The target is a helix-turn-helix domain-containing protein from Bifidobacterium.

Target sequence: MDTLTYSMTLAQMISRAIEQSGKTKQQVAQASGIPWTTFCRRLDHPEKSFLTIPEVISICDALGLNFIGVLSEVEQSVDGKQFKSEALAEGGE

Starting minibinder sequence: QNYDNYRVVWFITEDENGNTYEVDVLVDEDGNIIAMDAIKEGASSFDAIPIYELSEELRERIKDVLVYEYGVSRYAVEDAYERMAAAA

Predicted starting complex, target first:
């Protein structure tokens, strides 16, 4: 599993959750206690600026999301794409 | 499509005592600075330092980096510093 792909997928999932919440990045950063500047860098440049565990926990709390559930969805999204692609190529139902 | 009108500028710099900081700046489409923070090396983002709490010498160094390395106007940096000082 590529750690950069995991980090980028996590940032994308958080960005989607923010959009679905109807809140801005600034509002979520404020609720999470993360500076707006740092928050934007984490989400806009996840390949270089990695979210820390405490930051993800705080963001999940701000958005009403379950921390472990978010990480599980990230992992399944990466692995599920690989399995689905392989299954379609092999199975061909 | 680009929904955010900001770009993030970030860099590492040192103060006059050799302390290292990560500086993060949001710059809008017009070249205005809308937010700035510093995180001391080893510190959590939760413990970020507002720019107005940094030494004057460090703020001058930060201004020089923004102007020289990132093409932000000297006026925009000075205006941002004045706004942040007035809010403190």
């Amino acid at each position: 599993m590529d750690t950069l792909t995991y980090s980028m997928t996590l940032a994308q999932m958080i960005s989607r959750a923010i959009e679905q919440s109807g809140k801005t990045k600034q509002q979520v950063a404020q609720a999470s206690g993360i500076p707006w500047t740092t928050f934007c860098r984490r989400l806009d440049h996840p390949e270089k600026s990695f979210l820390t565990i405490p930051e993800v926990i705080s963001i999940c709390d701000a958005l009403g999301l379950n921390f472990i559930g978010v990480l599980s969805e990230v992992e399944q999204s990466v692995d599920g794409k690989q399995f689905k692609s392989e299954a379609l190529a092999e199975g061909g139902e | 499509q680009n929904y955010d009108n900001y770009r993030v500028v970030w860099f590492i710099t040192e103060d006059e005592n050799g302390n290292t900081y990560e500086v993060d700046v949001l710059v809008d489409e017009d070249g205005n600075i809308i937010a700035m923070d510093a995180i001391k090396e080893g510190a959590s983002s939760f413990d970020a330092i507002p720019i107005y709490e940094l030494s004057e010498e460090l703020r001058e160094r930060i201004k020089d980096v923004l102007v020289y390395e990132y093409g932000v106007s000297r006026y925009a940096v000075e205006d941002a510093y004045e706004r942040m000082a007035a809010a403190a």

All structures here are computer models, and every effect on binding is predicted from them rather than measured.

The first design substitutes E22D and L26W in the binder's second strand, where E22 forms a salt bridge with the target's R41 and L26 rests against target W36, T37 and C40. The modelled interface deteriorates sharply, and no reliable binding arrangement emerges. A shorter acid may struggle to reach R41, or tryptophan may be too large for the leucine's place. The starting sequence remains the template, the best design so far and the one on which the next is built.

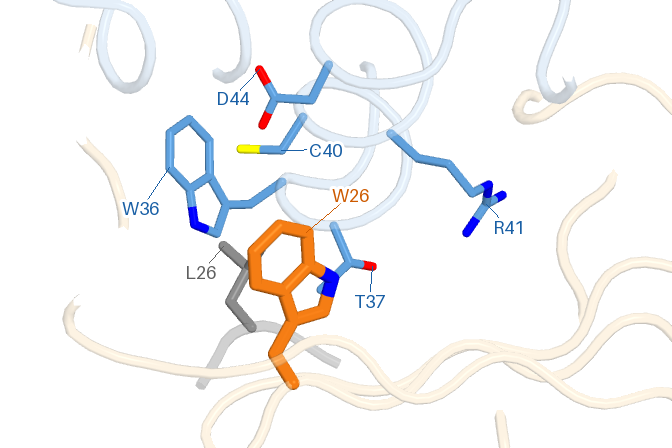
L26W is shown beside target W36, T37, C40, R41 and D44, with the old side chain gray, the new one orange and the target's residues blue. Throughout, dashed lines are the polar contacts of just the one model drawn; a bond that most other predictions lack is treated as absent in the text.

Next, I12E replaces a first-strand isoleucine that has no lasting contact with the target. This design is predicted to bind better and becomes the template. The glutamate makes no lasting contact either, so direct interactions do not explain the gain.

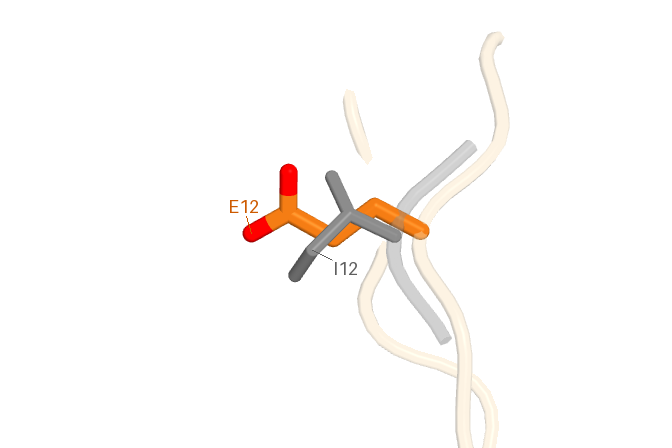
I12E is shown with no target residue near enough to draw.

N2S alters a binder loop residue that does not engage the target, while V8L enlarges a first-strand valine lying against target C40 and R41. The pair is predicted to be neutral and is not kept. S2 only grazes the target's T24, L8 retains R41 but loses C40, and the binder's W10 picks up target K48. These small gains and losses may cancel.

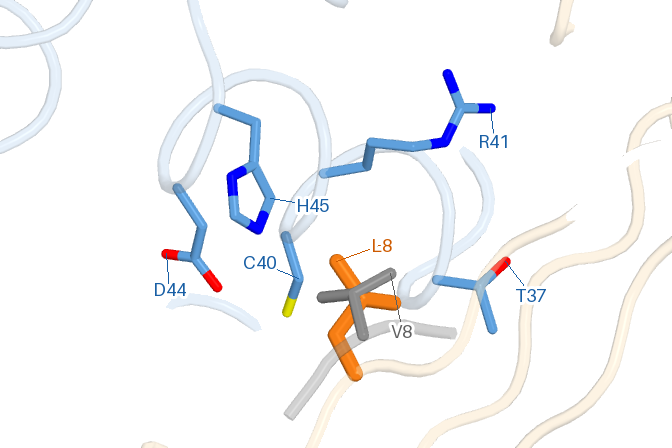
V8L is shown near target C40, R41, D44 and H45.

D24Q comes with Y52H. The binder's D24, on the second strand, touches target T37 and R41 and forms a salt bridge with the latter, whereas Y52 lies in a loop outside the interface. The modelled interface improves, and both substitutions enter the template. Q24 gives up the salt bridge but contacts and hydrogen-bonds to target T37, T38 and R41. The binder's W10, E22 and D37 also gain packing against target K48, R41 and T37, respectively. A longer, neutral amide plausibly suits the threonine hydroxyls, although H52, which stays off the target, could contribute indirectly.

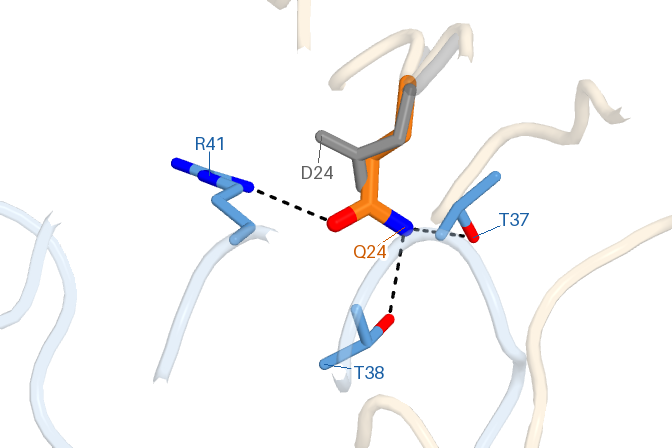
D24Q is shown facing target T37, T38 and R41.

S45Q and F46R change neighbours in a binder loop. S45 touches the target's T38 and hydrogen-bonds to its E55, and F46 lies across target G33, I34, P54 and E55. The result is far inferior by the score and is discarded. The binder cannot be placed with confidence, perhaps because glutamine overfills the serine's space or because arginine is a poor replacement for a nonpolar ring.

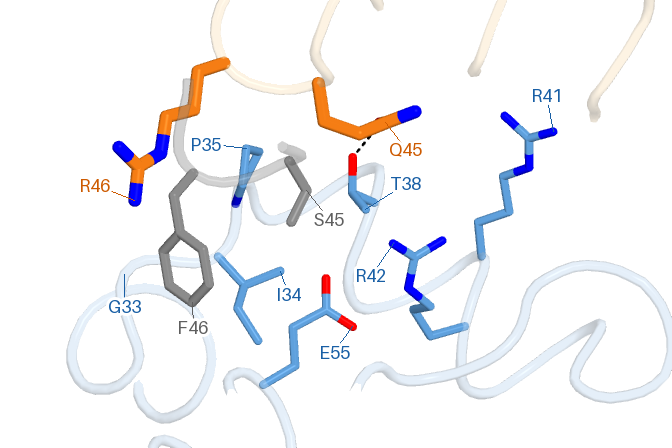
S45Q and F46R are shown among target G33, I34, P35, T38 and E55.

Another design combines E22D with Q24F. In the template, E22 pairs with the charge of target R41, and Q24 hydrogen-bonds to target T37, T38 and R41. Predicted binding is much worse, so the template stands. There is no dependable model of the complex, but phenylalanine cannot supply the amide's hydrogen bonds, and its bulk and the shortened acid could each disturb the fit around R41.

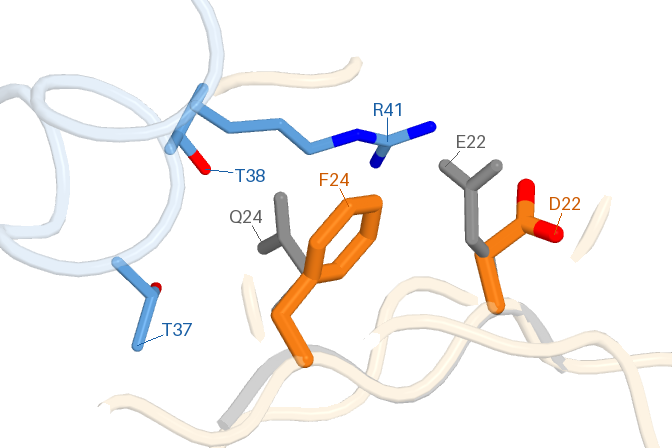
Q24F and E22D are laid onto the template's pose beside target T37, T38 and R41.

E22V and F46I change both the binder's salt-bridge partner for target R41 and the ring that covers target G33, I34, P54 and E55. This design underperforms badly in silico and is dropped, with its position on the target left uncertain. Valine carries no charge, and branched isoleucine lacks phenylalanine's flat face, so either loss could be responsible.

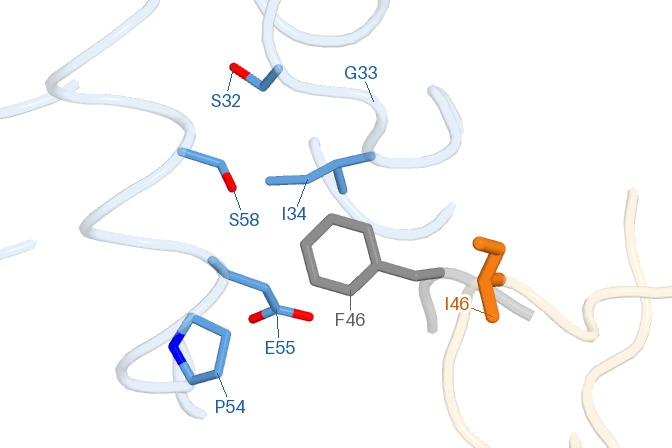
F46I is laid onto the template's pose near target G33, I34, P54, E55 and S58.

Y6R replaces a first-strand tyrosine that leans on the target's W36, and the accompanying V25I enlarges a second-strand residue that just brushes target T37. The modelled interface deteriorates, and neither is retained. R6 hardly reaches W36, and I25 has no consistent target contact. The binder's I34 also loses W36, although its Y3 gains target D44. The tyrosine ring probably helps maintain a nonpolar cluster around the target's tryptophan.

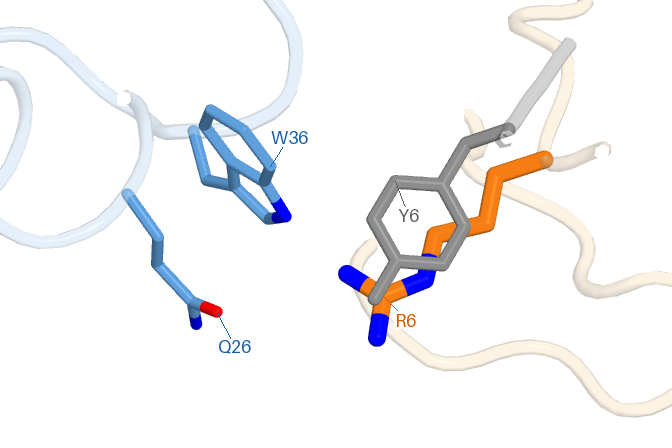
Y6R is shown with target Q26 and W36.

I34K is paired with F46T. The binder's I34, on the third strand, touches target W36, while F46 covers the patch around the target's own I34 and P54. The pair is predicted to be strongly deleterious and is set aside. No trustworthy bound structure results. Both substitutions put polar groups where hydrophobic side chains met the target, which may weaken both patches at once.

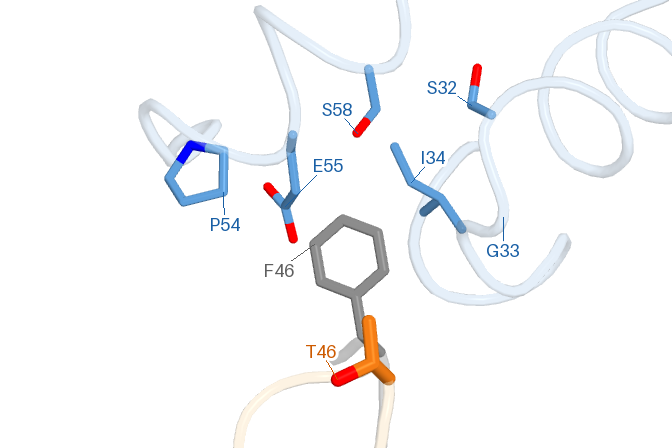
F46T is laid onto the template's pose beside target G33, I34, P54, E55 and S58.

Y6F removes the hydroxyl from the ring next to target W36, and I39H changes a third-strand residue in glancing contact with target T38. By the score the design is far inferior, leaving the template unchanged. F6 still meets W36, but H39 has no stable contact. The binder's E22 loses its packing against target R41, and Q24 loses its hydrogen bond to target T37. Histidine may unsettle this polar region, though its effect cannot be separated from that of the missing hydroxyl.

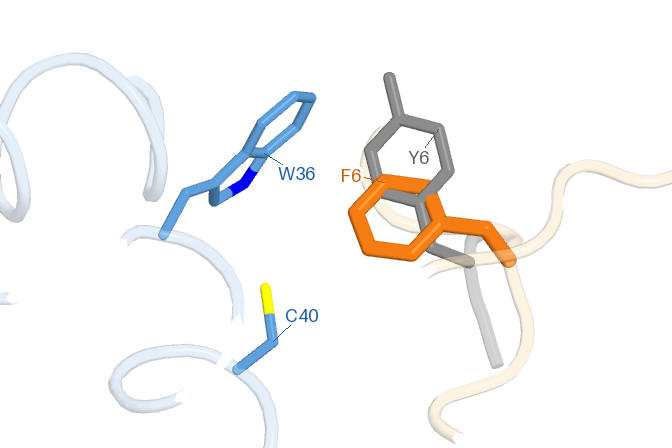
Y6F is shown next to target W36 and C40.

Q24Y and L26M both lie on the binder's second strand, where Q24 bonds to target T37, T38 and R41 and L26 meets target W36, T37 and C40. The design is predicted to bind much worse and is not adopted. Both new side chains keep the same neighbours, but the hydrogen bonds from position 24 disappear. The binder's V8 loses target C40 and its W10 loses target H45 and K48, while its D37 gains target P35. The larger or longer side chains may hold the first strand away from the target.

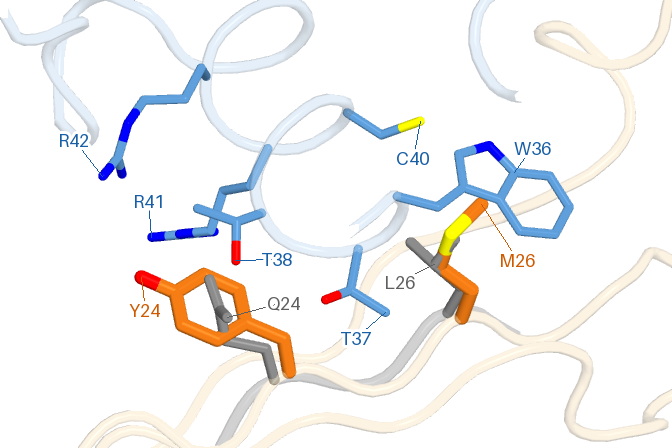
Q24Y and L26M are shown against target W36, T37, T38, C40 and R41.

Y6D, made alone, puts a small acid in place of the ring that contacts target W36. It is predicted to be deleterious, and tyrosine stays. D6 does not hold onto the target, and the binder's V8, L26 and I34 lose target C40, T37 and W36, respectively. As with Y6R, the losses spread beyond the substituted residue, suggesting that the ring supports the packing of its neighbours.

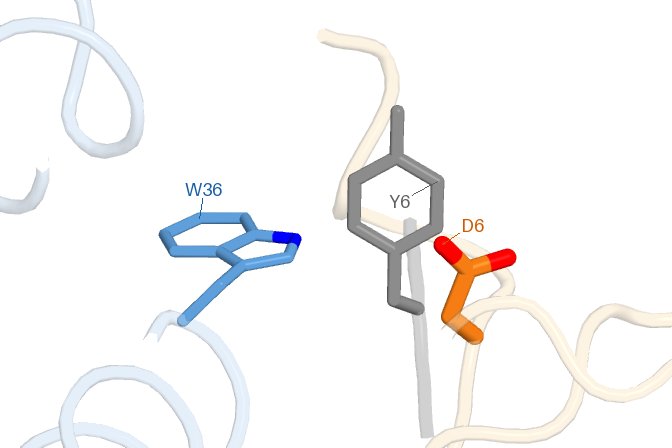
Y6D is shown beside target W36.

W10F is combined with L26M. The binder's first-strand W10 spans target R41, H45 and K48, and L26 sits against target W36, T37 and C40. The modelled interface deteriorates greatly, and the design is discarded. Both replacements keep those partners, while the binder's A48 gains target P35 and its I34 loses target W36. Such modest contact changes do not account for so large a drop. L26M has now appeared in two poorly performing designs, which casts suspicion on flexible methionine without isolating it.

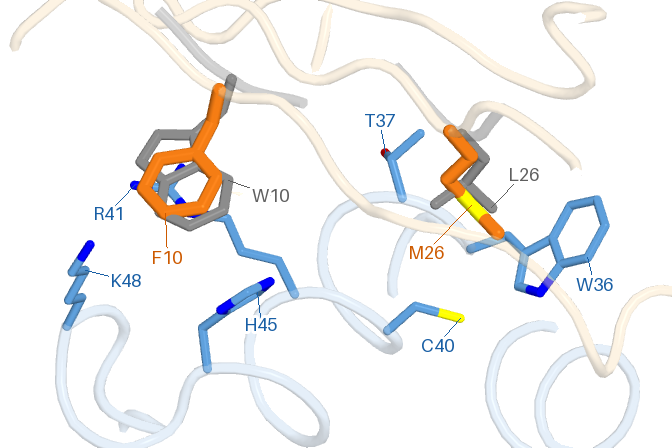
L26M and W10F are shown with target W36, T37, C40, R41, H45 and K48.

Q24D restores the original acid at the position that bonds to target T37, T38 and R41, and I34L reshapes a binder side chain touching target W36. The design performs about the same in silico, so the template is retained. D24 recovers the R41 salt bridge and hydrogen-bonds to T38, L34 keeps W36, and the binder's D37 shifts its packing from target T37 to P35. One set of polar interactions seems able to replace another, a reason for caution in crediting the earlier gain to glutamine alone.

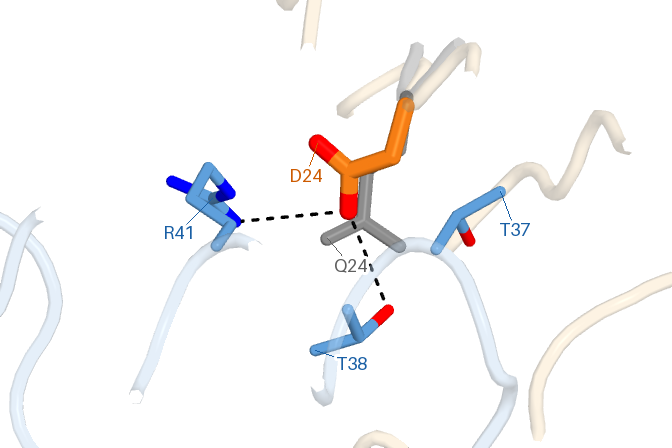
Q24D is shown opposite target T37, T38 and R41.

V8R and S45A act on separate parts of the binder: V8 contacts target C40 and R41, and S45 touches target T38 while hydrogen-bonding to target E55. Predicted binding falls steeply, and neither substitution is carried forward. The modelling finds no convincing placement. Arginine would bring bulk and positive charge up against R41, and alanine lacks the hydroxyl that bonds to E55, so both are plausible causes.

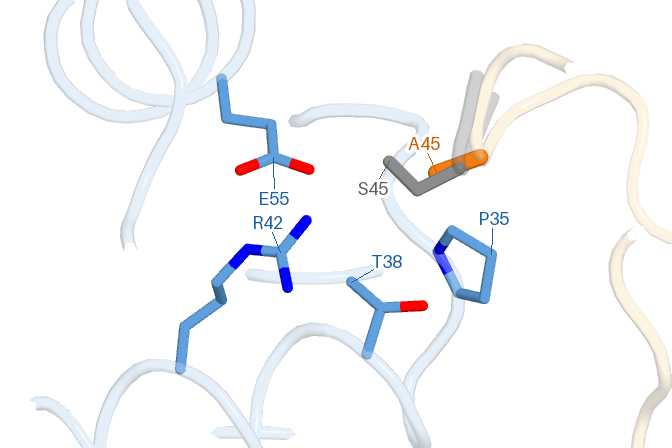
S45A is laid onto the template's pose near target P35, T38, R42 and E55.

Y3E changes a binder loop residue with no persistent target contact, and Q24V replaces the amide bonded to target T37, T38 and R41. This design outperforms the template in silico and takes its place. E3 rests on the target's T24 and hydrogen-bonds to the backbone of its K25. V24 keeps contact with T37 and R41 without hydrogen bonds. The binder's Y6 now touches and hydrogen-bonds to target D44, and V8 reaches target H45, although E22 loses packing against R41. The gain could come from the new loop contact, from a compact valine letting the first strand settle, or from both. Hydrogen bonds at binder position 24 appear dispensable in this setting.

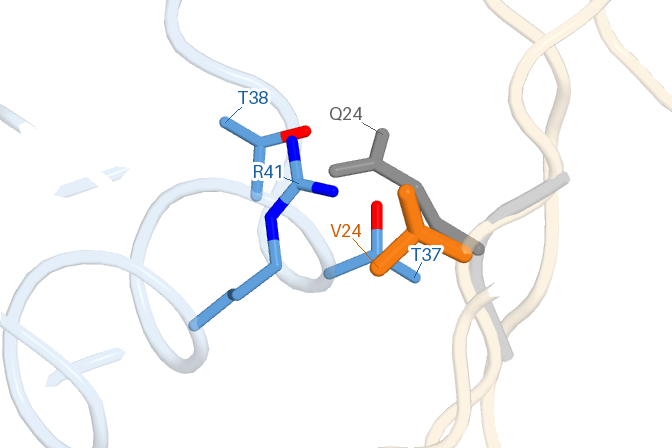
Q24V is shown alongside target T37, T38 and R41.

S45Y, on its own, replaces the binder serine that touches target T38 and bonds to target E55. The substitution is predicted to be highly deleterious and is rejected. No well-defined complex is obtained. Tyrosine also has a hydroxyl but carries it at the far end of a large ring, so this site probably needs a small residue.

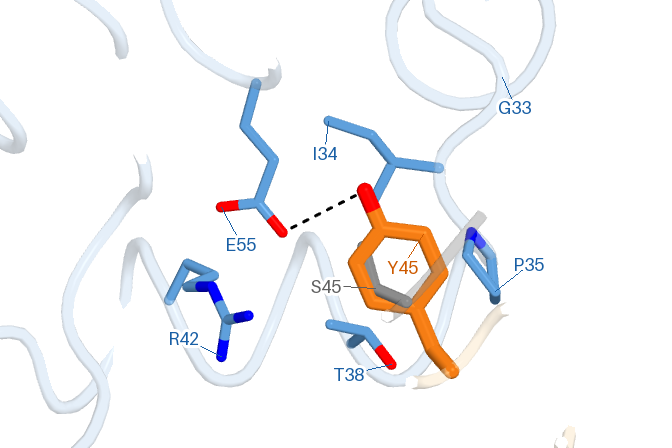
S45Y is shown among target I34, P35, T38, R42 and E55.

F46Y adds a hydroxyl to the binder ring lying on target G33, I34, P54, E55 and S58. The design is far inferior by the score, and phenylalanine is kept. Y46 hydrogen-bonds to E55 and touches target I34 and P35, but leaves G33, P54 and S58 as the binder shifts. The binder's D4 gains contacts with target T24 and K25, while S45 loses its bond to E55 and Y6 loses target D44. The hydroxyl seems not to fit the original site, so its new hydrogen bond comes at the expense of established ones.

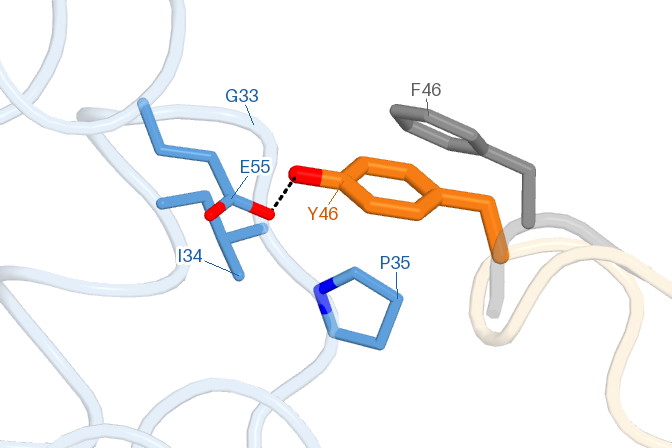
F46Y is shown with the old binder laid onto the new pose, beside target G33, I34, P35 and E55.

The best design overall is the template produced by Y3E and Q24V. It differs from the start by Y3E, I12E, D24V and Y52H, is predicted to bind far better, and has a confidently modelled interface.

Final sequence: QNEDNYRVVWFETEDENGNTYEVVVLVDEDGNIIAMDAIKEGASSFDAIPIHELSEELRERIKDVLVYEYGVSRYAVEDAYERMAAAA

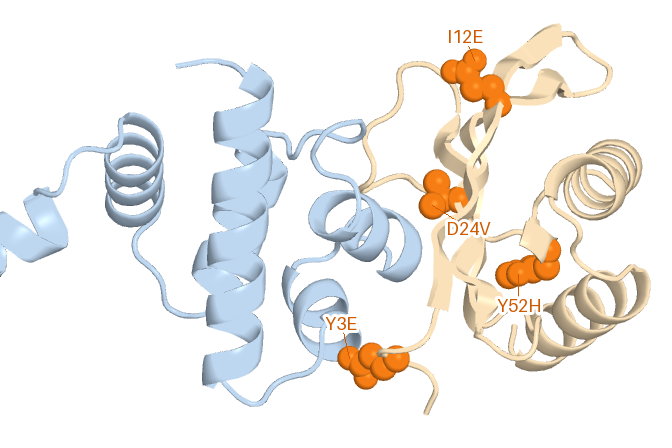
The whole final complex is shown with the target pale blue, the binder pale orange and the side chains that differ from the start as orange spheres.

The predictions favor a binder whose strands lay well-fitted nonpolar side chains along the target helix bearing W36, T37, C40 and R41. The binder's L26, I34 and A35 surround W36, with leucine apparently tolerated at 34, while V8 and W10 cover the stretch from target C40 to K48. Tyrosine is preferred at binder position 6, which meets W36 in earlier models and, in the final one, touches target C40 and hydrogen-bonds to target K25 and D44. Polar contacts complete this face: binder E22 pairs with target R41, D37 bonds to target T37, and E3 bonds to the backbone of target K25. Binder position 24 accepts aspartate, glutamine or valine, with valine in the best design. Glutamate is also favored at 12, for reasons the contacts do not reveal.

In the binder's loop, the predictions favor a small serine at 45 to bond with target E55 and phenylalanine at 46 to cover target G33, I34, P54 and S58, with A48 resting on target P35. The clearest things to avoid, each tested alone, are tyrosine at 45 or 46 and aspartate at 6. Paired substitutions also argue, less directly, against aromatic rings at 24, shortening or neutralizing E22, replacing L26 or W10, histidine at 39, nonaromatic residues at 46, and positive charges at 6, 8 or 34.